Researcher: The target is a toxin from Polaribacter: MADYKLSIKAEFDLTVMYEFGISKFGLSQAQNYFISMHETFKVLSKNNDLGRDASEYINELKRFTYKSHTIFYLIRTEGILIIRVLSQRMDYEFNLTLD

The starting antibody Fv, numbered sequentially along its heavy (HC) and light (LC) chains, is: VH: QVQLVQSGAEVKKPGSSVKVSCKASGGTSEILNIGWVRQAPGQGLEWVGSVILILGTANYARKFQGRVTITADKSSNIAYMELTSLRFEDTAVYYCARHRAKLKDDDPNYYSSAMDVWGQGTTVTVSS VL: QSALTQPPSASGSPGQSVTISCTGTYNKKDGGDYISWYQQHAGKVPKLMIFEVSKRASGVPDRFSGSKSGNTASLTVSGLQAEDEADYYCSSVDLSEDEIVFGGGTKLTVL

Predicted structure:
């Protein structure tokens, strides 16, 4: 069954997203957004080609915009690996380049 | 105010398995990420893995991949770490810790990350 | 696992300053800002002292400070006191292995 996994930095992105959402919008709205993000990850894990090409940042990287965040992921044999979940105000080049 | 309380000490035989629990209490609606760190006698700290409680999605240190399973019960705010095929070198204290990440105050393109709340530790002894 | 190198021991007399190094492959995009420091007294659980390279955790005295220069992070304990005798660990993120790493630890002895 196709599923998703998170990179360590994606875990950090989600932690920040959740905590920021609580402080700005309250617990209920933060939880709803988080659940929606989780469902979006599951949709992407089953429909890997929904994302646009983002290979200018990392080879074979895909991107998918969900509301105020962009999900960056790689396609894997058993689903997807979520590399980052970045706010649309963040510098993608800086946050994604490998050096 | 946030506390992590772990299950009690375990004595296990080589080849068996152990499952350690970590229950979060106080301020628990804010706890999302639980990390697991072990320390063998007289040795340093070693990251084992982590779990996002509400998702149950875990990451593992490469050294433990295939022998460790980290899970979560999101309804009770309990994380579990199960280590299988135990060896004598798995004798250690196993800690859980809350893993926090936040945007840096002076640079919104960077995060900070740390384990700021630690459980009391669970001693696992592997002995014949 | 760890690419973070710490000296195995350090020592100082009461009132002196001691610096503990943590050397790794740091840059802006490779774990440089994830550096944290933990104190562990014998038989006790680890305690977060420094995060984000140089920020003190709540309740940590200002005689504990952190810095980074090039590939080396440093924890400095000034005005050394007997209770500072403990093991100290640095930690960061290994982005190439996608995991959290600790240094090997430094035993600080107060003479």
């Amino acid at each position: 069954m196709a599923d998703y996994k998170l990179s360590i930095k994606a875990e950090f992105d989600l932690t920040v997203m959740y905590e920021f959402g609580i402080s700005k919008f309250g617990l209920s709205q933060a939880q709803n957004y988080f659940i929606s993000m989780h469902e979006t990850f599951k949709v992407l894990s089953k429909n890997n080609d929904l994302g646009r090409d983002a290979s200018e940042y990392i080879n074979e990287l895909k991107r998918f915009t969900y509301k105020s965040h962009t999900i960056f992921y790689l396609i894997r044999t058993e689903g997807i690996l979520i590399i980052r979940v970045l706010s649309q105000r963040m510098d993608y080049e800086f946050n994604l380049t490998l050096d | 105010q946030v506390q992590l309380v772990q299950s009690g000490a375990e004595v296990k035989k080589p080849g068996s398995s152990v499952k350690v629990s970590c229950k979060a209490s106080g301020g628990t609606s804010e706890i999302l990420n639980i990390g697991w760190v072990r320390q063998a006698p007289g040795q340093g700290l070693e990251w084992v893995g982590s779990v996002i409680l509400i998702l149950g999605t875990a990451n593992y240190a490469r050294k433990f991949q295939g022998r460790v399973t980290i899970t979560a019960d999101k309804s009770s705010n309990i994380a579990y770490m199960e280590l299988t095929s135990l060896r004598f070198e798995d004798t250690a204290v196993y800690y859980c810790a809350r893993h926090r990440a936040k945007l840096k105050d002076d640079d919104p393109n960077y995060y900070s990350s740390a384990m700021d709340v630690w459980g009391q530790g669970t001693t696992v002894t592997v002995s014949s | 696992q760890s690419a973070l190198t710490q000296p195995p021991s350090a020592s100082g007399s009461p009132g002196q300053s001691v610096t503990i190094s943590c050397t790794g492959t740091y840059n802006k995009k490779d774990g440089g800002d994830y550096i944290s420091w933990y104190q562990q007294h014998a038989g006790k659980v680890p305690k977060l002292m420094i995060f984000e390279v140089s920020k003190r955790a709540s309740g940590v005295p200002d005689r504990f400070s952190g810095s980074k220069s090039g590939n080396t992070a440093s924890l400095t304990v000034s005005g050394l006191q007997a209770e500072d005798e403990a093991d100290y660990y640095c930690s960061s993120v290994d982005l190439s292995e996608d995991e959290i790493v600790f240094g090997g630890g430094t035993k600080l002895t107060v003479l």

Modeller: Every structure and outcome here is computed, and no affinity is measured.

Researcher: Is the mutant with HC S29G and HC Y111F expected to keep, gain or lose binding?

Modeller: Likely to lose binding. HC G29 forms a backbone hydrogen bond to target Y18, but HC F111, lacking a hydroxyl, gives up the bond to target D13 and its contact with F12. Neighbouring CDR-H3 contacts also disappear. Either swap could be responsible.

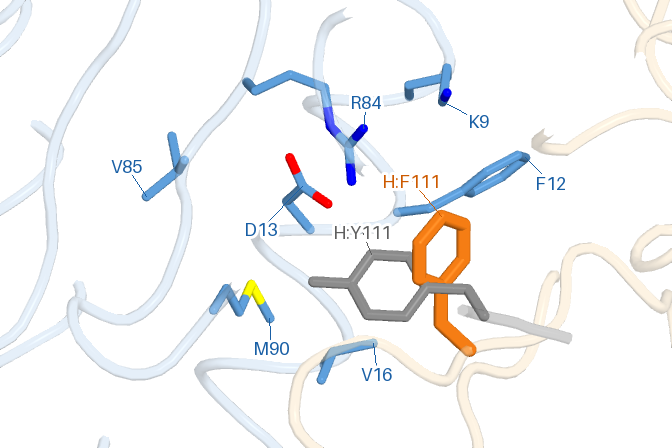
HC Y111F near target F12, D13 and V16, with the old side chain gray, the new one orange and the target blue. Dashes in these pictures mark polar contacts in a single prediction; a bond that most other predictions lack is treated as absent in the text.

Researcher: Is HC Y111K with LC K29Y enhancing, neutral or detrimental?

Modeller: Neutral, by prediction. HC K111 only grazes the target, and LC Y29 leaves target F94. New contacts elsewhere, including HC E30 against target I22, may compensate. The start remains the incumbent.

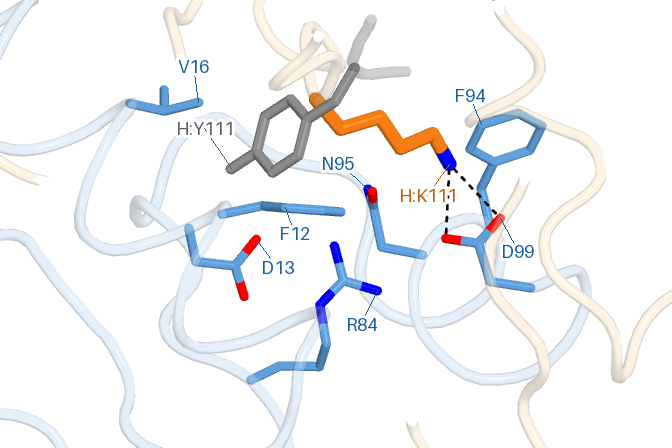
HC Y111K near target F12, D13 and V16.

Researcher: Does LC D98T with LC I100L bind more tightly than the incumbent?

Modeller: No, less tightly in the model. LC D98 lies against target S7 and I8 and hydrogen-bonds to the I8 backbone. The shorter threonine loses that hold, while position 100 stays marginal. The lost bond is a plausible cause, though LC E97 makes its own to that backbone.

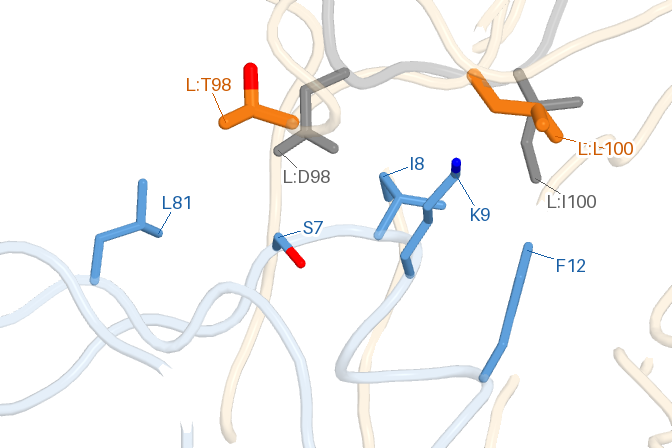
LC D98T and LC I100L near target S7, I8 and F12.

Researcher: Does HC A101V with HC S113V leave affinity intact?

Modeller: No, predicted affinity actually increases. Both CDR-H3 positions still meet target F12, and HC V101 also reaches T15 and V16. Fuller nonpolar coverage of this helix seems to outweigh losing the salt bridge from HC R100 to target E19. This pair becomes the incumbent.

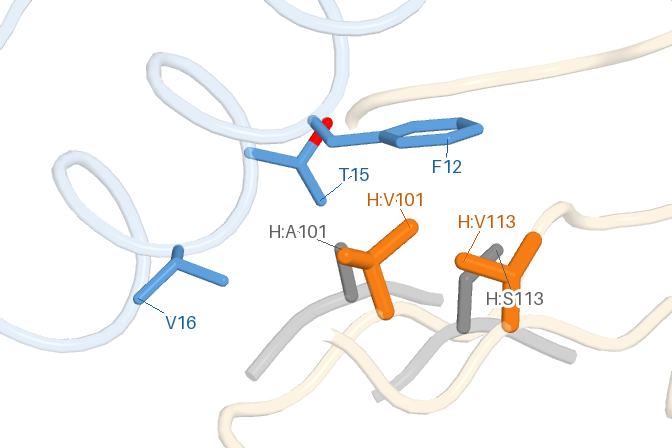
HC A101V and HC S113V near target F12, T15 and V16.

Researcher: Should HC T57F with HC D107Y keep, gain or lose binding?

Modeller: Likely to lose a great deal. HC F57 retains contact with target Y4 and L6 and adds H38, but cannot make threonine's hydrogen bond to Y4. Position 107 has no stable contact either way. The strand may favor a small polar partner, although an altered CDR-H3 shape could also contribute.

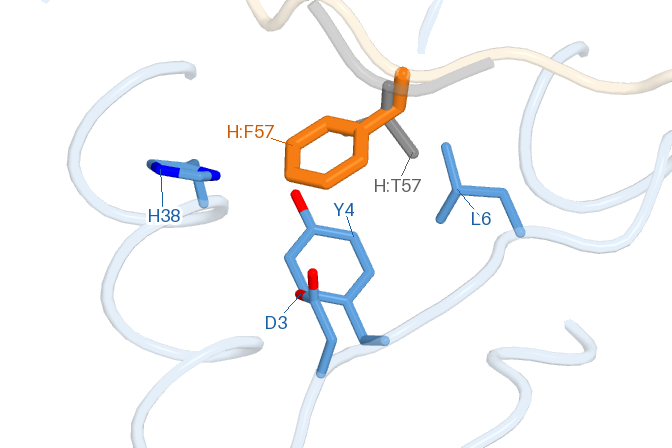
HC T57F near target Y4, L6 and H38.

Researcher: How would you classify HC L32Y with LC D98Y?

Modeller: Strongly detrimental in the prediction. HC L32 rests against target T15 and Y18, whereas tyrosine only brushes Y18. LC Y98 bonds to target K9 but abandons the I8 backbone, and LC V93 and LC I100 also leave I8. The bulkier rings appear to fit poorly.

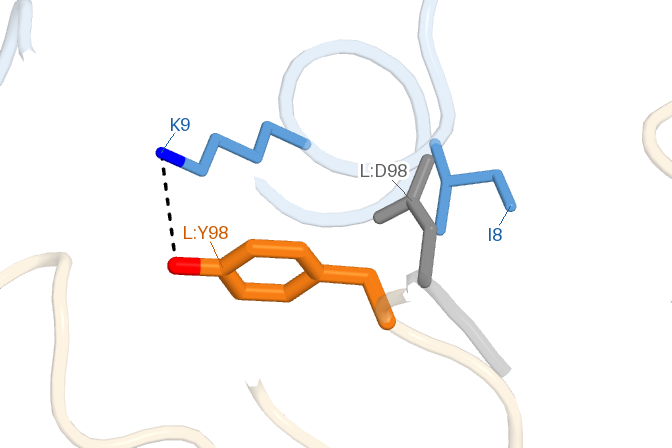
LC D98Y near target I8 and K9, with the old binder overlaid on the new pose.

Researcher: Does HC N59F with HC K102L bind more tightly?

Modeller: No, it is expected to bind far less tightly. Phenylalanine touches target L6 and E11 but cannot replace asparagine's hydrogen bond to the L6 backbone. HC S50 also loses its bond to target E11. Position 102 is peripheral before and after, so I suspect the ring intruding among polar groups.

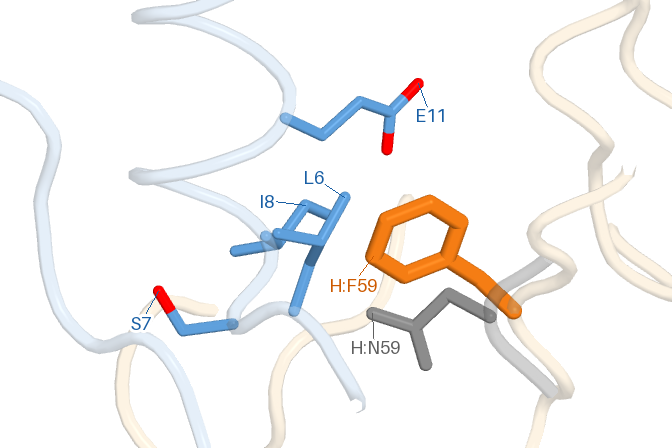
HC N59F near target L6, I8 and E11.

Researcher: Is affinity intact after HC I54L and HC L55I?

Modeller: No, modelled affinity rises. HC L54 keeps target Y18 and F34 while dropping Q31, and HC I55 keeps F34 and H38. HC I52 now joins them at F34, and HC N33 bonds to target E11. Shifting the branch points preserves hydrophobicity and may seat CDR-H2 better. Both swaps enter the incumbent.

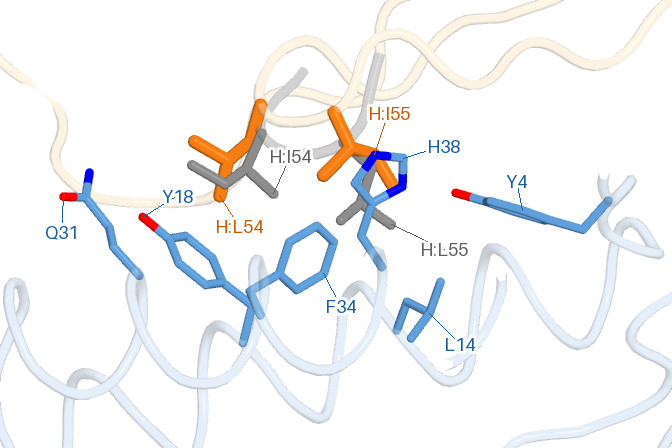
HC I54L and HC L55I near target Y18, F34 and H38.

Researcher: What is expected of HC Y111F with LC K29R?

Modeller: Likely to keep its binding. This time HC F111 stays against target F12, D13 and V16, giving up just the hydrogen bond. LC R29 leaves target F94 and approaches the like charges of K9 and R84, with no evident net cost. The hydroxyl looks dispensable here, and the incumbent stands.

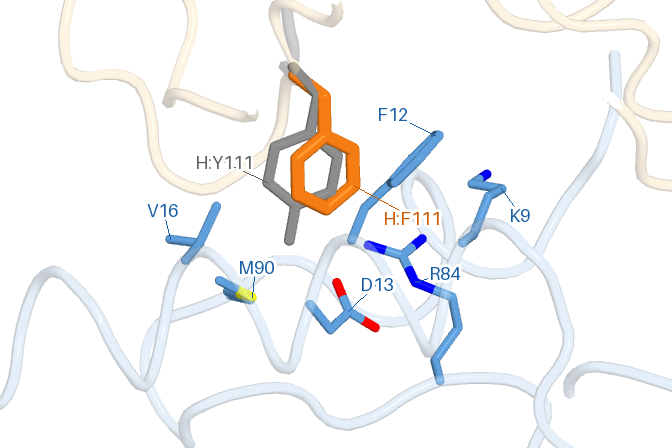
HC Y111F near target F12, D13 and V16.

Researcher: Enhancing, neutral or detrimental for LC K28T with LC D30G?

Modeller: Computed as neutral, so neither is adopted. Position 28 has little contact to lose. Glycine removes the salt bridge from LC D30 to target K9, while LC K29 gains a bond to the target T97 backbone, which may offset it.

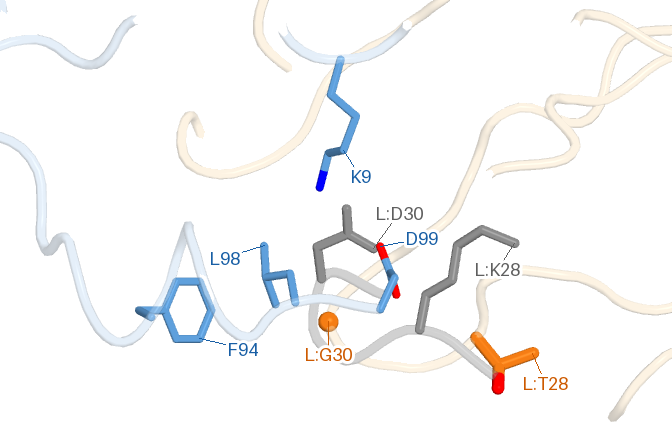
LC K28T and LC D30G near target K9, L98 and D99.

Researcher: Does HC S50R with LC E99Y tighten binding?

Modeller: No, predicted binding is much weaker. Arginine turns serine's hydrogen bond with target E11 into a salt bridge, and LC Y99 gains contact with target I8. However, HC N33 loses target E11 and HC T57 loses target Y4. The larger side chains probably displace their neighbours, despite the favorable charge pairing.

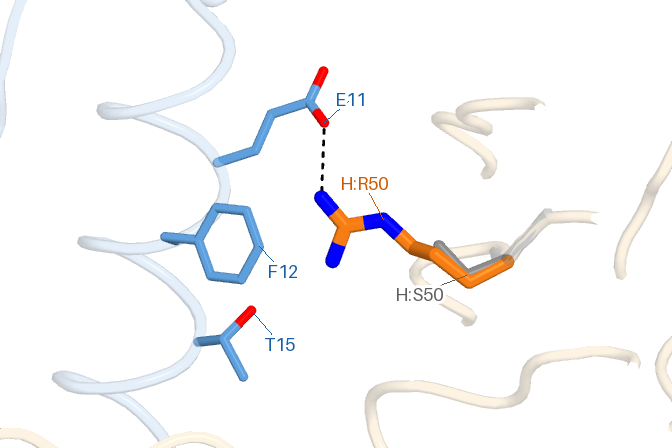
HC S50R near target E11, F12 and T15, with the old binder overlaid on the new pose.

Researcher: Does HC I55P with HC Y111W preserve affinity?

Modeller: No, computed affinity drops sharply. Tryptophan still covers target F12 and V16 and bonds to D13. Proline keeps target H38 but loses F34, as does HC I52, while HC L54 leaves target Y18. That points toward proline distorting CDR-H2, though it is not tested alone.

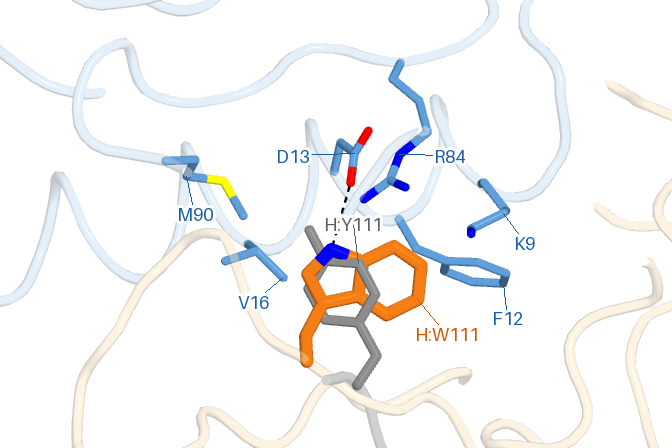
HC Y111W near target K9, F12, D13 and V16.

Researcher: Would HC I31Y with LC K28Y keep, gain or lose binding?

Modeller: Likely to keep it, leaving the incumbent in place. HC I31 touches target T15, Y18 and F34, yet neither new tyrosine makes a lasting contact. The contacts do not explain why that loss costs so little.

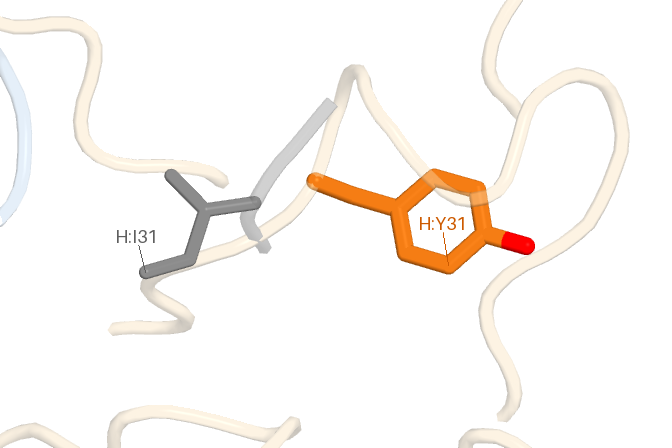
HC I31Y, with the old binder overlaid on the new pose and no target residue close enough to draw.

Researcher: How do you class LC K29S with LC I100L?

Modeller: Predicted to be detrimental. Serine loses lysine's contact with target F94. LC L100 reaches target F12, but LC V93 leaves I8. Other mutants lose that F94 contact harmlessly, and both with LC I100L decline, so the leucine is a suspect.

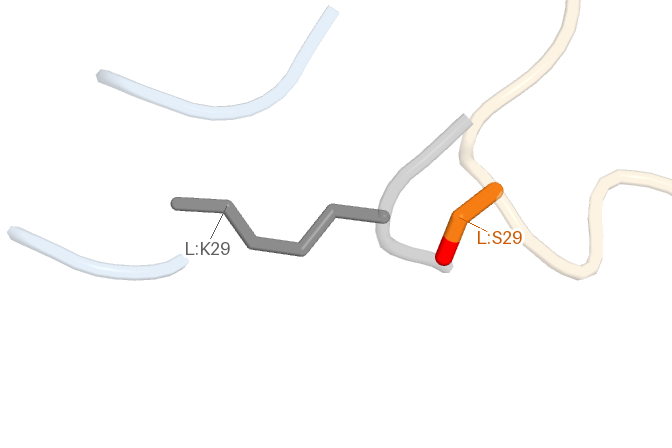
LC K29S, with the old binder overlaid on the new pose and no target residue near enough to show.

Researcher: Does HC N33L with LC I100W bind more tightly than the incumbent?

Modeller: Yes, more tightly by prediction. HC L33 trades a hydrogen bond to target E11 for packing against it. LC W100 replaces a faint contact at target I8 with an aromatic one at F12, and HC W47 settles against I8. Better filling around this helix may explain the gain. Both swaps carry forward.

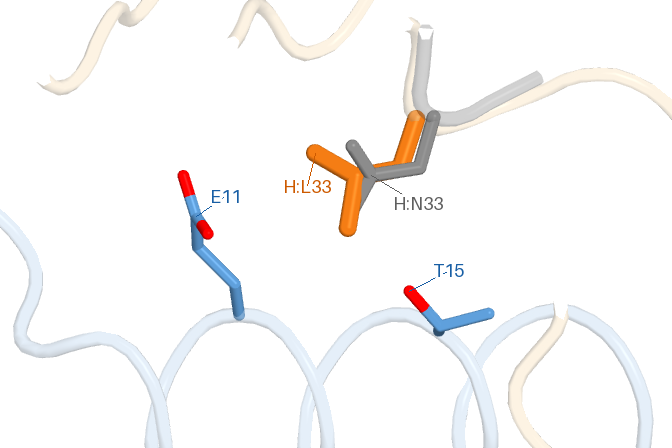
HC N33L near target E11 and T15.

Researcher: Does HC P108A with LC D98I leave affinity intact?

Modeller: No, expected affinity falls steeply. Position 108 loses only a glancing contact with target M90. LC I98 leaves target S7 and cannot hydrogen-bond to the I8 backbone. Every replacement of LC D98 loses that bond and fares worse, which suggests it matters, although each comes with another swap.

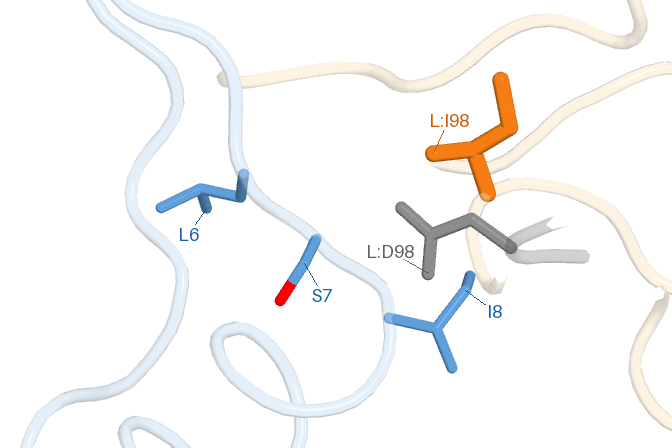
LC D98I near target L6, S7 and I8.

Researcher: And is HC L103V with HC P108K expected to keep, gain or lose binding?

Modeller: Likely to keep it, so the incumbent stays. Valine preserves the nonpolar contact with target V16, and HC K108 makes no stable contact. The proline seems dispensable, which adds to the case against LC D98I.

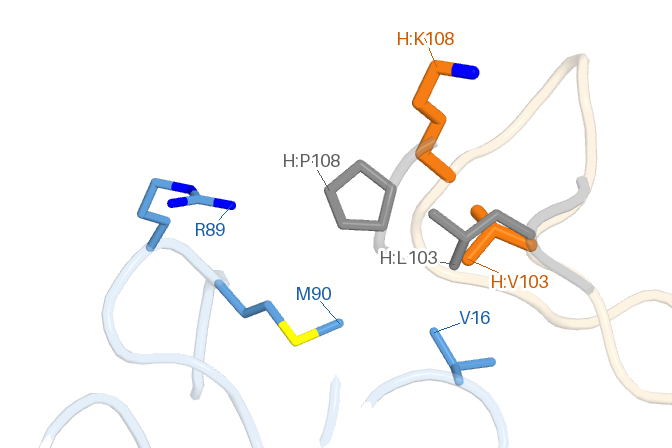
HC L103V and HC P108K near target V16, R89 and M90.

Researcher: Which design is best overall?

Modeller: The one carrying HC N33L, I54L, L55I, A101V and S113V with LC I100W. It is predicted to be far better than the start, with a confidently modelled interface: VH: QVQLVQSGAEVKKPGSSVKVSCKASGGTSEILLIGWVRQAPGQGLEWVGSVILLIGTANYARKFQGRVTITADKSSNIAYMELTSLRFEDTAVYYCARHRVKLKDDDPNYYSVAMDVWGQGTTVTVSS VL: QSALTQPPSASGSPGQSVTISCTGTYNKKDGGDYISWYQQHAGKVPKLMIFEVSKRASGVPDRFSGSKSGNTASLTVSGLQAEDEADYYCSSVDLSEDEWVFGGGTKLTVL

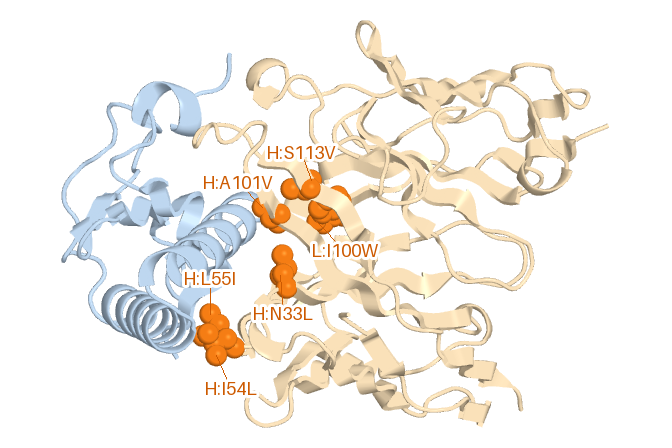
The final complex, with the target pale blue, the binder pale orange and changed side chains as orange spheres.

Researcher: What does this target want from a binder?

Modeller: The predictions favor close nonpolar packing around target F12, supplied by HC V101, HC V113 and LC W100, with HC W47 and LC V93 against target I8. At target F34 they favor branched aliphatic side chains at HC 32, 52, 54 and 55.

They also favor compact polar partners: LC D98 for the target I8 backbone, HC N59 for the target L6 backbone, HC T57 for target Y4 and HC S50 for target E11. Leucine suits HC 33 beside that glutamate, while HC 108, HC 111 and LC 28 tolerate some variety.

They argue against replacing LC D98, putting aromatics at HC 32, 57 or 59, and using arginine at HC 50, proline at HC 55 or leucine at LC 100. Since all swaps come in pairs, these individual preferences remain inferences.